# A minibinder for a Gordonia MarR regulator

A tryptophan on one of the target's helices offered a broad aromatic face to a 63-residue minibinder. The target was a MarR family winged helix-turn-helix transcriptional regulator from an unclassified Gordonia. All structures and outcomes here were computed, so experiments might tell a different story.

Target sequence: MSVSDDELVDRLFAALAKYHRLRDRALTRASQATGGTTEPAAYRALIMLKDGPLRSGELAQALSSDPSTVSRHVAHLVGEGLVRREADPIDGRAHRLVLTEAGWATLGRMVEYRRTMGASLVGEWAPGELERFVTLLDRFVTAVEAEISHSPTIPTEGAP

Starting binder: MSRKERLAALFSEHGPRFRRMVEAALKLSGGKLSKEEVIKANAPYLEKRYGVTLEEAREFFSR

The predicted pose of the binder on its target:
Amino acid sequence: MSVSDDELVDRLFAALAKYHRLRDRALTRASQATGGTTEPAAYRALIMLKDGPLRSGELAQALSSDPSTVSRHVAHLVGEGLVRREADPIDGRAHRLVLTEAGWATLGRMVEYRRTMGASLVGEWAPGELERFVTLLDRFVTAVEAEISHSPTIPTEGAP
Amino acid sequence: MSRKERLAALFSEHGPRFRRMVEAALKLSGGKLSKEEVIKANAPYLEKRYGVTLEEAREFFSR
Repeated sequence: MSVSDDELVDRLFAALAKYHRLRDRALTRASQATGGTTEPAAYRALIMLKDGPLRSGELAQALSSDPSTVSRHVAHLVGEGLVRREADPIDGRAHRLVLTEAGWATLGRMVEYRRTMGASLVGEWAPGELERFVTLLDRFVTAVEAEISHSPTIPTEGAP
Repeated sequence: MSRKERLAALFSEHGPRFRRMVEAALKLSGGKLSKEEVIKANAPYLEKRYGVTLEEAREFFSR
């Protein structure tokens, strides 16, 4: 790797670290902009349920959060009518967490807010720049995911 | 300004956004929600943010 590549790698991880520190602030703004009062961690739980129902423990693992913290977020989401509990069809003693109609509507508002914000953030980019950025970012994230899967001793969120 | 005029201004300014929000929820749900269900689910947000009743929202999205 050349000296130039070493500098770019350093800049890459510095940028990722800055984005990671800003992430909860960005979620808070999205919640406020869409009229919600859901705290950032609870919104991350909503997003995880987009792809299907999860048990509380599965959600905790997906969020890298302890079960009691996730239970608090779930209680808030249920209280807001965004998530409901239902009996697990395989193990009736267990419960799954499912998005309600209001939960889906909230995610739709967040998607529209993100599209509006995205237009503002990248609107001055040259033609094709956003597509190239997304392509490279997808490739990088996939590589990070693969590396974490081959290193089972340290399941950490948001390195470096 | 009358309520009727205020509603017309809101829907003229925000109508495309409201339609896109409904469309996004429908798409994300993968066919699990109807348009009416999404409109009904958004009514509390619309009431809190813009003062629009559920019936007024239904009327707007049915056009």

That tryptophan, W104, lay in a helical stretch running from E101 to E112, which the binder met with its first two helices and the loop between them. The binder's second helix also reached target T34 and G35. Each variant was compared with the parent sequence, meaning the best design up to that point.

## A41K/N42L

A41K/N42L was predicted to be strongly deleterious. In the binder's second helix, A41 had rested against target E101 and A102, while N42 had hydrogen-bonded to target R109. The variant had no reliable docked position. Lysine may have been too long for the alanine's space, and leucine cannot form the side-chain hydrogen bond, but the two effects could not be separated.

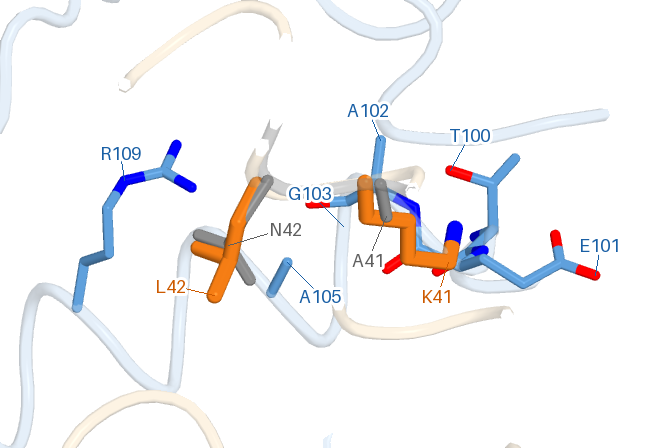
A41K/N42L is overlaid on the parent pose near target E101, A102 and R109, with old side chains gray, new ones orange and target residues blue. Dashes in these pictures mark polar contacts in a single prediction; the discussion ignores those that don't recur across predictions.

## S29M/Y45F

Predicted binding was far weaker with S29M/Y45F. S29, in the binder's first helix, had touched target W104, and Y45, in the second, had lain against target T34, G35 and R109. No dependable complex emerged. Added bulk beside the tryptophan or loss of the tyrosine hydroxyl could have been responsible.

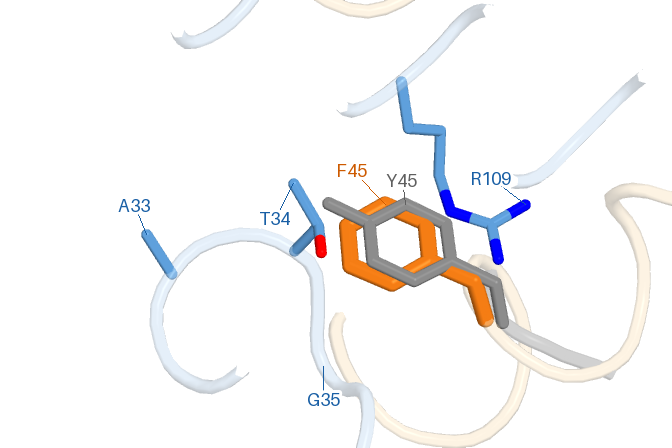
Y45F is overlaid on the parent pose beside target T34, G35 and R109.

## L33F

L33F alone ranked much worse. From the binder's loop, L33 had packed against target E101 and W104, whereas the phenylalanine variant could not be placed with confidence. Both side chains are hydrophobic, which suggested that shape mattered here and that a rigid ring fitted poorly.

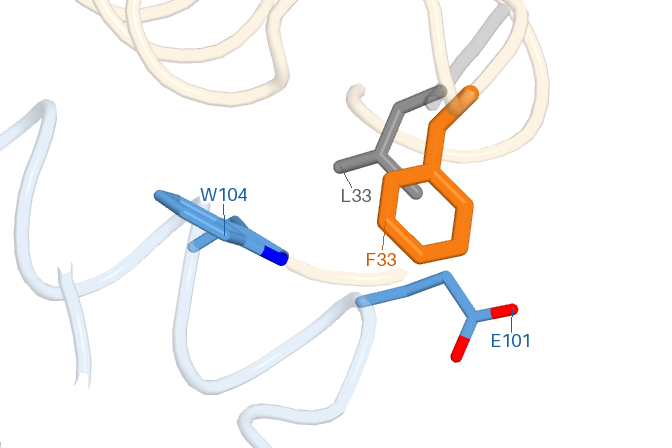
L33F is overlaid on the parent pose next to target E101 and W104.

## L28Q

L28Q was predicted to be very harmful. L28, in the binder's first helix, had made nonpolar contacts with target W104 and L107, and without it the docking became uncertain. Glutamine is roughly similar in size, but its amide was probably a poor partner for this greasy patch.

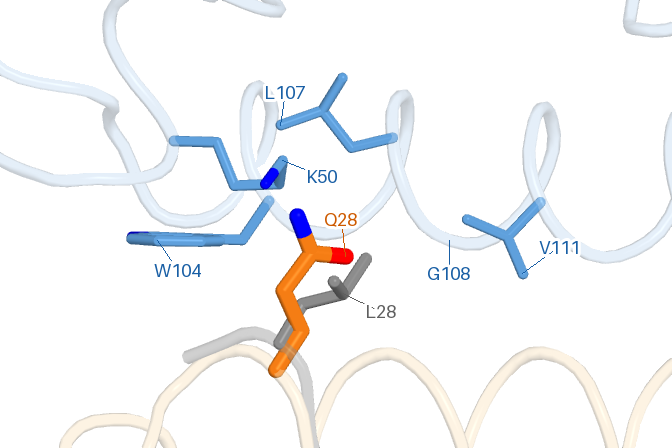
L28Q is overlaid on the parent pose among target W104, L107 and V111.

## M21Q/Y45F

The pair M21Q/Y45F ranked far below the parent sequence and gave no trustworthy pose. M21, in the binder's first helix, had lain along target R109 and E112, whose carbon stems can accommodate a methionine despite their charged tips. Y45 had contacted target T34, G35 and R109. Y45F had now appeared in two unfavorable variants, but each had another change that could account for the loss.

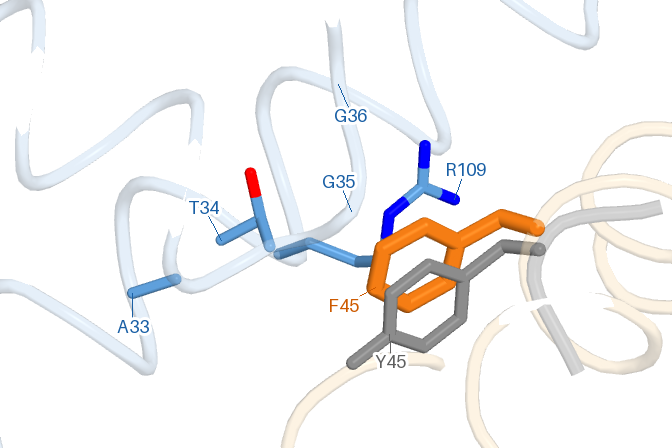
Y45F is overlaid on the parent pose near target A33, T34, G35 and R109.

## R49L

R49L was predicted to be beneficial and was carried forward. R49, in the binder's second helix, had only grazed target Q32 and A33, and the leucine made no consistent contact with the target. The contacts therefore did not explain the gain, though shedding a flexible, charged side chain at the interface edge may have helped.

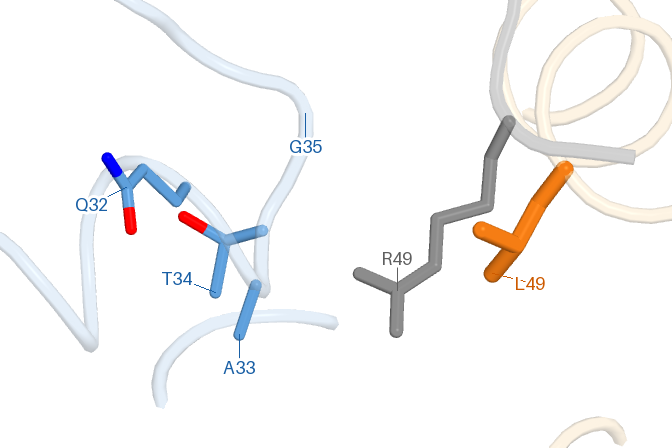
R49L is shown beside target Q32, A33, T34 and G35.

## A24L/L28W

With A24L/L28W, predicted binding was much weaker. Binder A24 had sat against target G108 and V111, one helical turn from where L28 met W104 and L107. An alanine facing a glycine lets two helices approach closely. Enlarging both binder residues plausibly forced the helices apart, and no convincing arrangement was found.

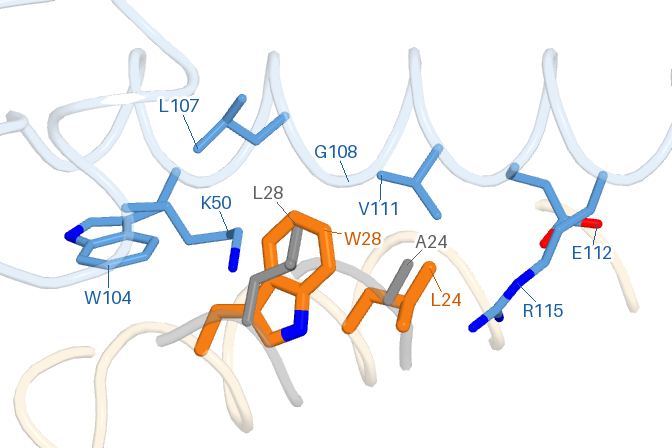
A24L/L28W is shown with target W104, L107, G108 and V111.

## L33M/Y45D

L33M/Y45D was predicted to be severely deleterious. Neither the binder loop's contact with target E101 and W104 nor the tyrosine's with T34, G35 and R109 could be confirmed in the uncertain model. Aspartate might in principle pair with R109, but it covers far less surface than tyrosine. The switch from branched leucine to flexible methionine may also have contributed.

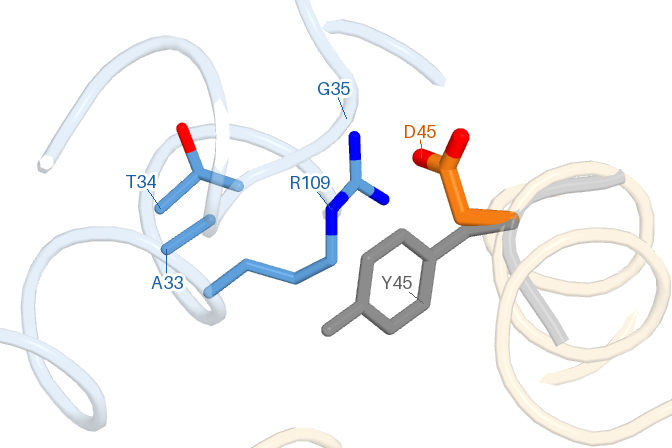
Y45D is overlaid on the parent pose near target T34, G35 and R109.

## R17H/E59A

R17H/E59A ranked better and became the parent sequence. In the binder's first helix, R17 had packed against target E112; histidine kept that contact and added a hydrogen bond to the glutamate. Binder R20 also packed against E112 where it had not in the preceding parent, while Y45 lost touch with target G35. Position 59, in the third helix, had no lasting target contact with either residue. The rearrangement around E112 was a plausible source of the gain, but neither change was tested alone.

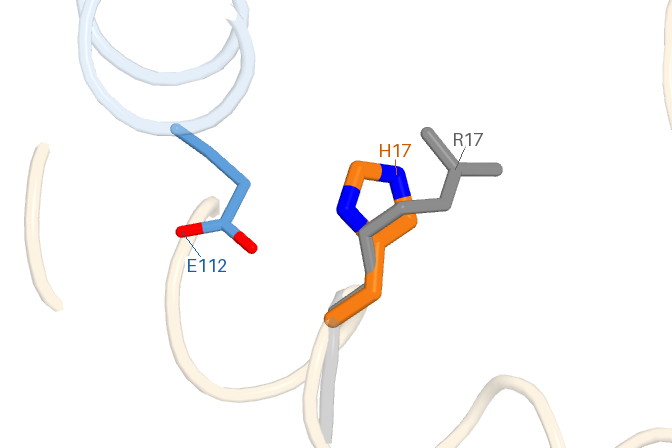
R17H is shown next to target E112.

## R20E/A41I

R20E/A41I was predicted to be highly harmful, and the binder lost its well-defined placement. R20 had packed against target E112 and formed a salt bridge with it, so glutamate would be expected to turn attraction into repulsion. Isoleucine also added branched bulk where binder A41 had touched target E101. Either could have been enough.

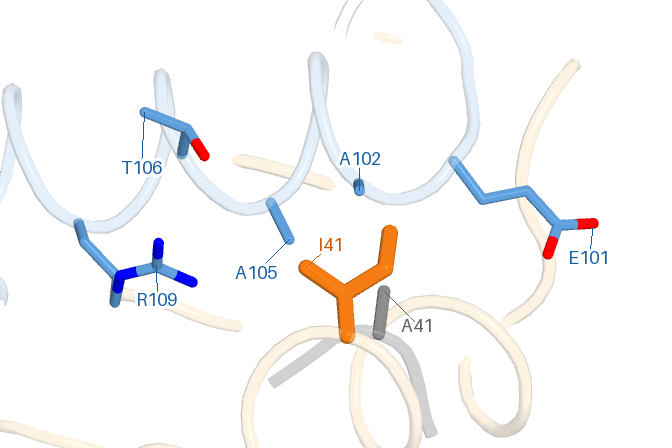
A41I is overlaid on the parent pose near target E101, A102 and A105.

## M21V

The single change M21V made predicted binding far weaker. Methionine had stretched along target R109 and E112, while the valine variant had no credible docked model. Valine is shorter, branches close to the backbone and is less suited to a helix, so hydrophobicity alone was apparently insufficient.

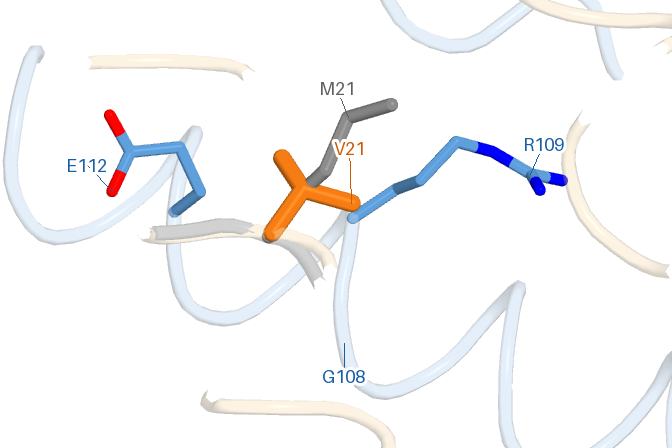
M21V is overlaid on the parent pose beside target G108, R109 and E112.

## L28S/A41I

L28S/A41I ranked much worse, with an unresolved binding mode. Serine removed most of the nonpolar surface that binder L28 had presented to target W104 and L107, and isoleucine may have crowded target E101 where A41 had fitted. The result agreed with L28Q, although it could not be assigned to position 28 alone.

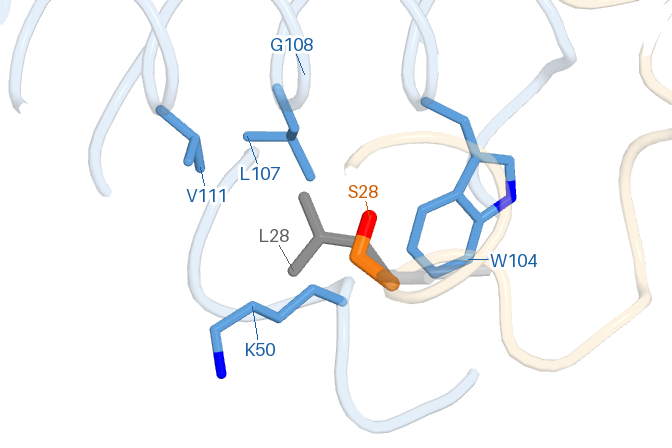
L28S is overlaid on the parent pose near target W104, L107 and V111.

## H17T

H17T was predicted to be neutral, and the parent sequence kept its histidine. Threonine still packed against target E112 but lacked the hydrogen bond. That bond thus seemed dispensable, which cautioned against crediting it for the earlier gain from R17H/E59A.

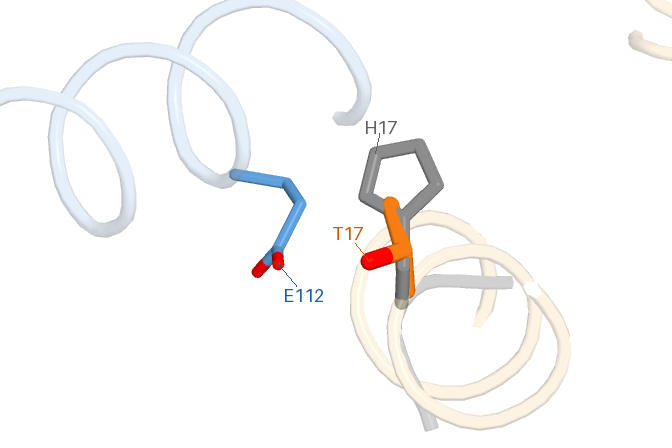
H17T is shown beside target E112.

## M21Y/A41L

Predicted binding fell sharply with M21Y/A41L. Binder M21 had fitted against target R109 and E112, and A41 against E101. Both replacements were bulkier, and the variant could not be docked reliably. Crowding at one or both positions was a reasonable explanation.

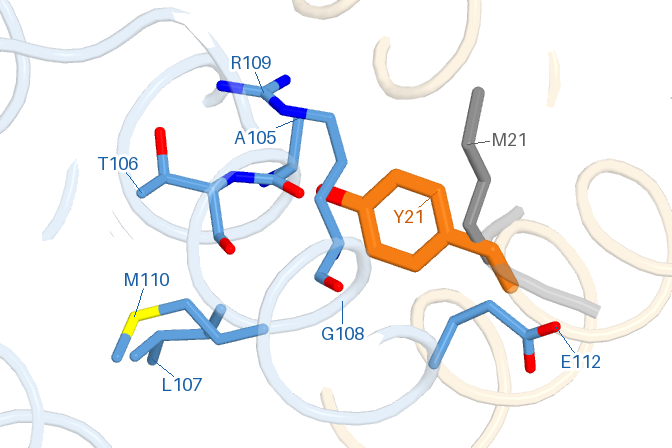
M21Y is overlaid on the parent pose among target A105, G108, R109 and E112.

## A24K/L28F

A24K/L28F was predicted to be strongly deleterious. Lysine put a long, charged chain where binder A24 had met target G108 and V111, and phenylalanine put a ring where L28 had met W104 and L107. As with A24L/L28W, the pose was uncertain, suggesting little room to enlarge this pair together.

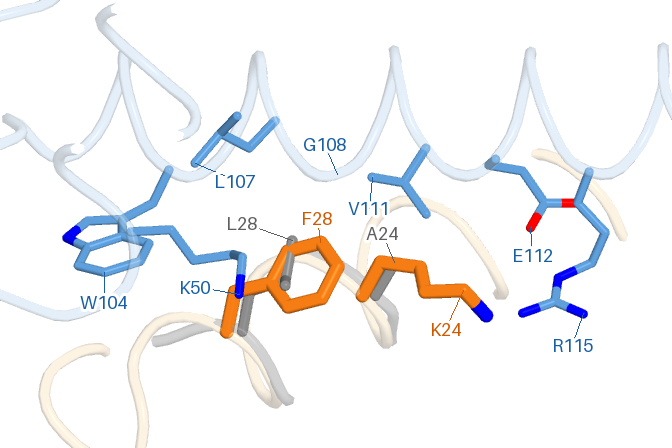
A24K/L28F is shown with target W104, L107, G108 and V111.

## A9K/L49F

A9K/L49F was predicted to be helpful and was retained. In the parent sequence, binder L49 had come to touch target T34; phenylalanine lay against G35 instead, where the absence of a side chain can let a flat ring approach the backbone. Position 9, in the binder's first helix, made no persistent target contact before or after. The ring offered the more direct explanation, but a contribution from the lysine could not be excluded.

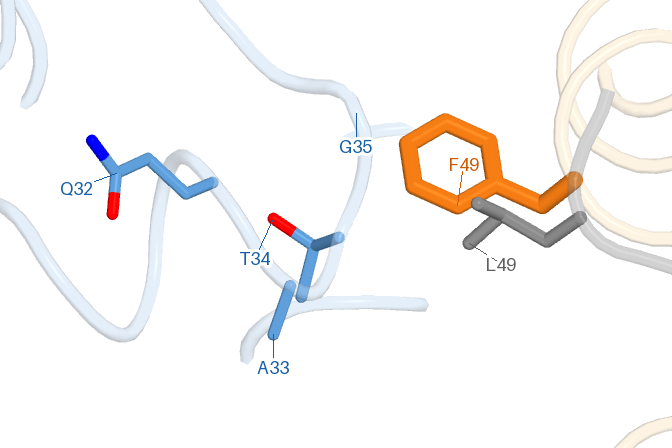
L49F is shown beside target A33, T34 and G35.

## The final design

The best design overall carried A9K/R17H/R49F/E59A relative to the start. It ranked far better than the starting binder and had a confidently predicted interface.

Final binder: MSRKERLAKLFSEHGPHFRRMVEAALKLSGGKLSKEEVIKANAPYLEKFYGVTLEEARAFFSR

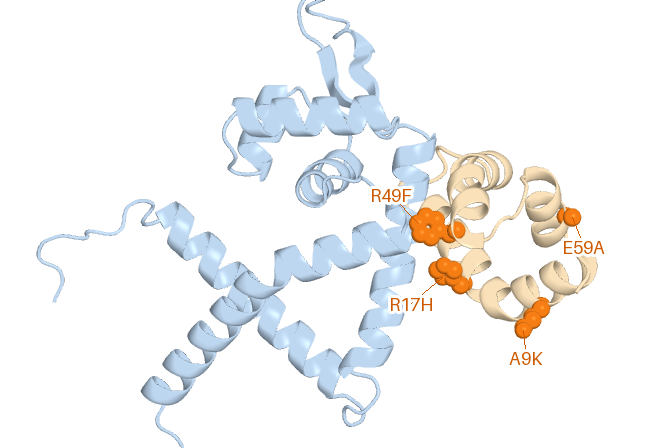
The final complex is shown with the target pale blue, the binder pale orange and the side chains that differ from the start as orange spheres.

## What the target wants

The predictions favored keeping the core intact: binder L28 against target W104, L107 and V111, L33 against E101 and W104, and M21 along R109 and E112. Single changes gave the clearest evidence, arguing against a polar residue at 28, an aromatic ring at 33 and a short, branched residue at 21.

Paired changes gave less direct support for small side chains at binder positions 24, 29 and 41. They also favored retaining the R20 salt bridge to target E112, the N42 hydrogen bond to R109, and Y45 against T34 and R109.

The predicted gains came from changes outside that core. Position 49 favored a hydrophobic residue over arginine near target T34 and G35, and position 17 accepted histidine or threonine beside E112. Overall, the predictions favored tuning these edges while avoiding extra bulk where the helices met closely and an acidic residue in place of R20.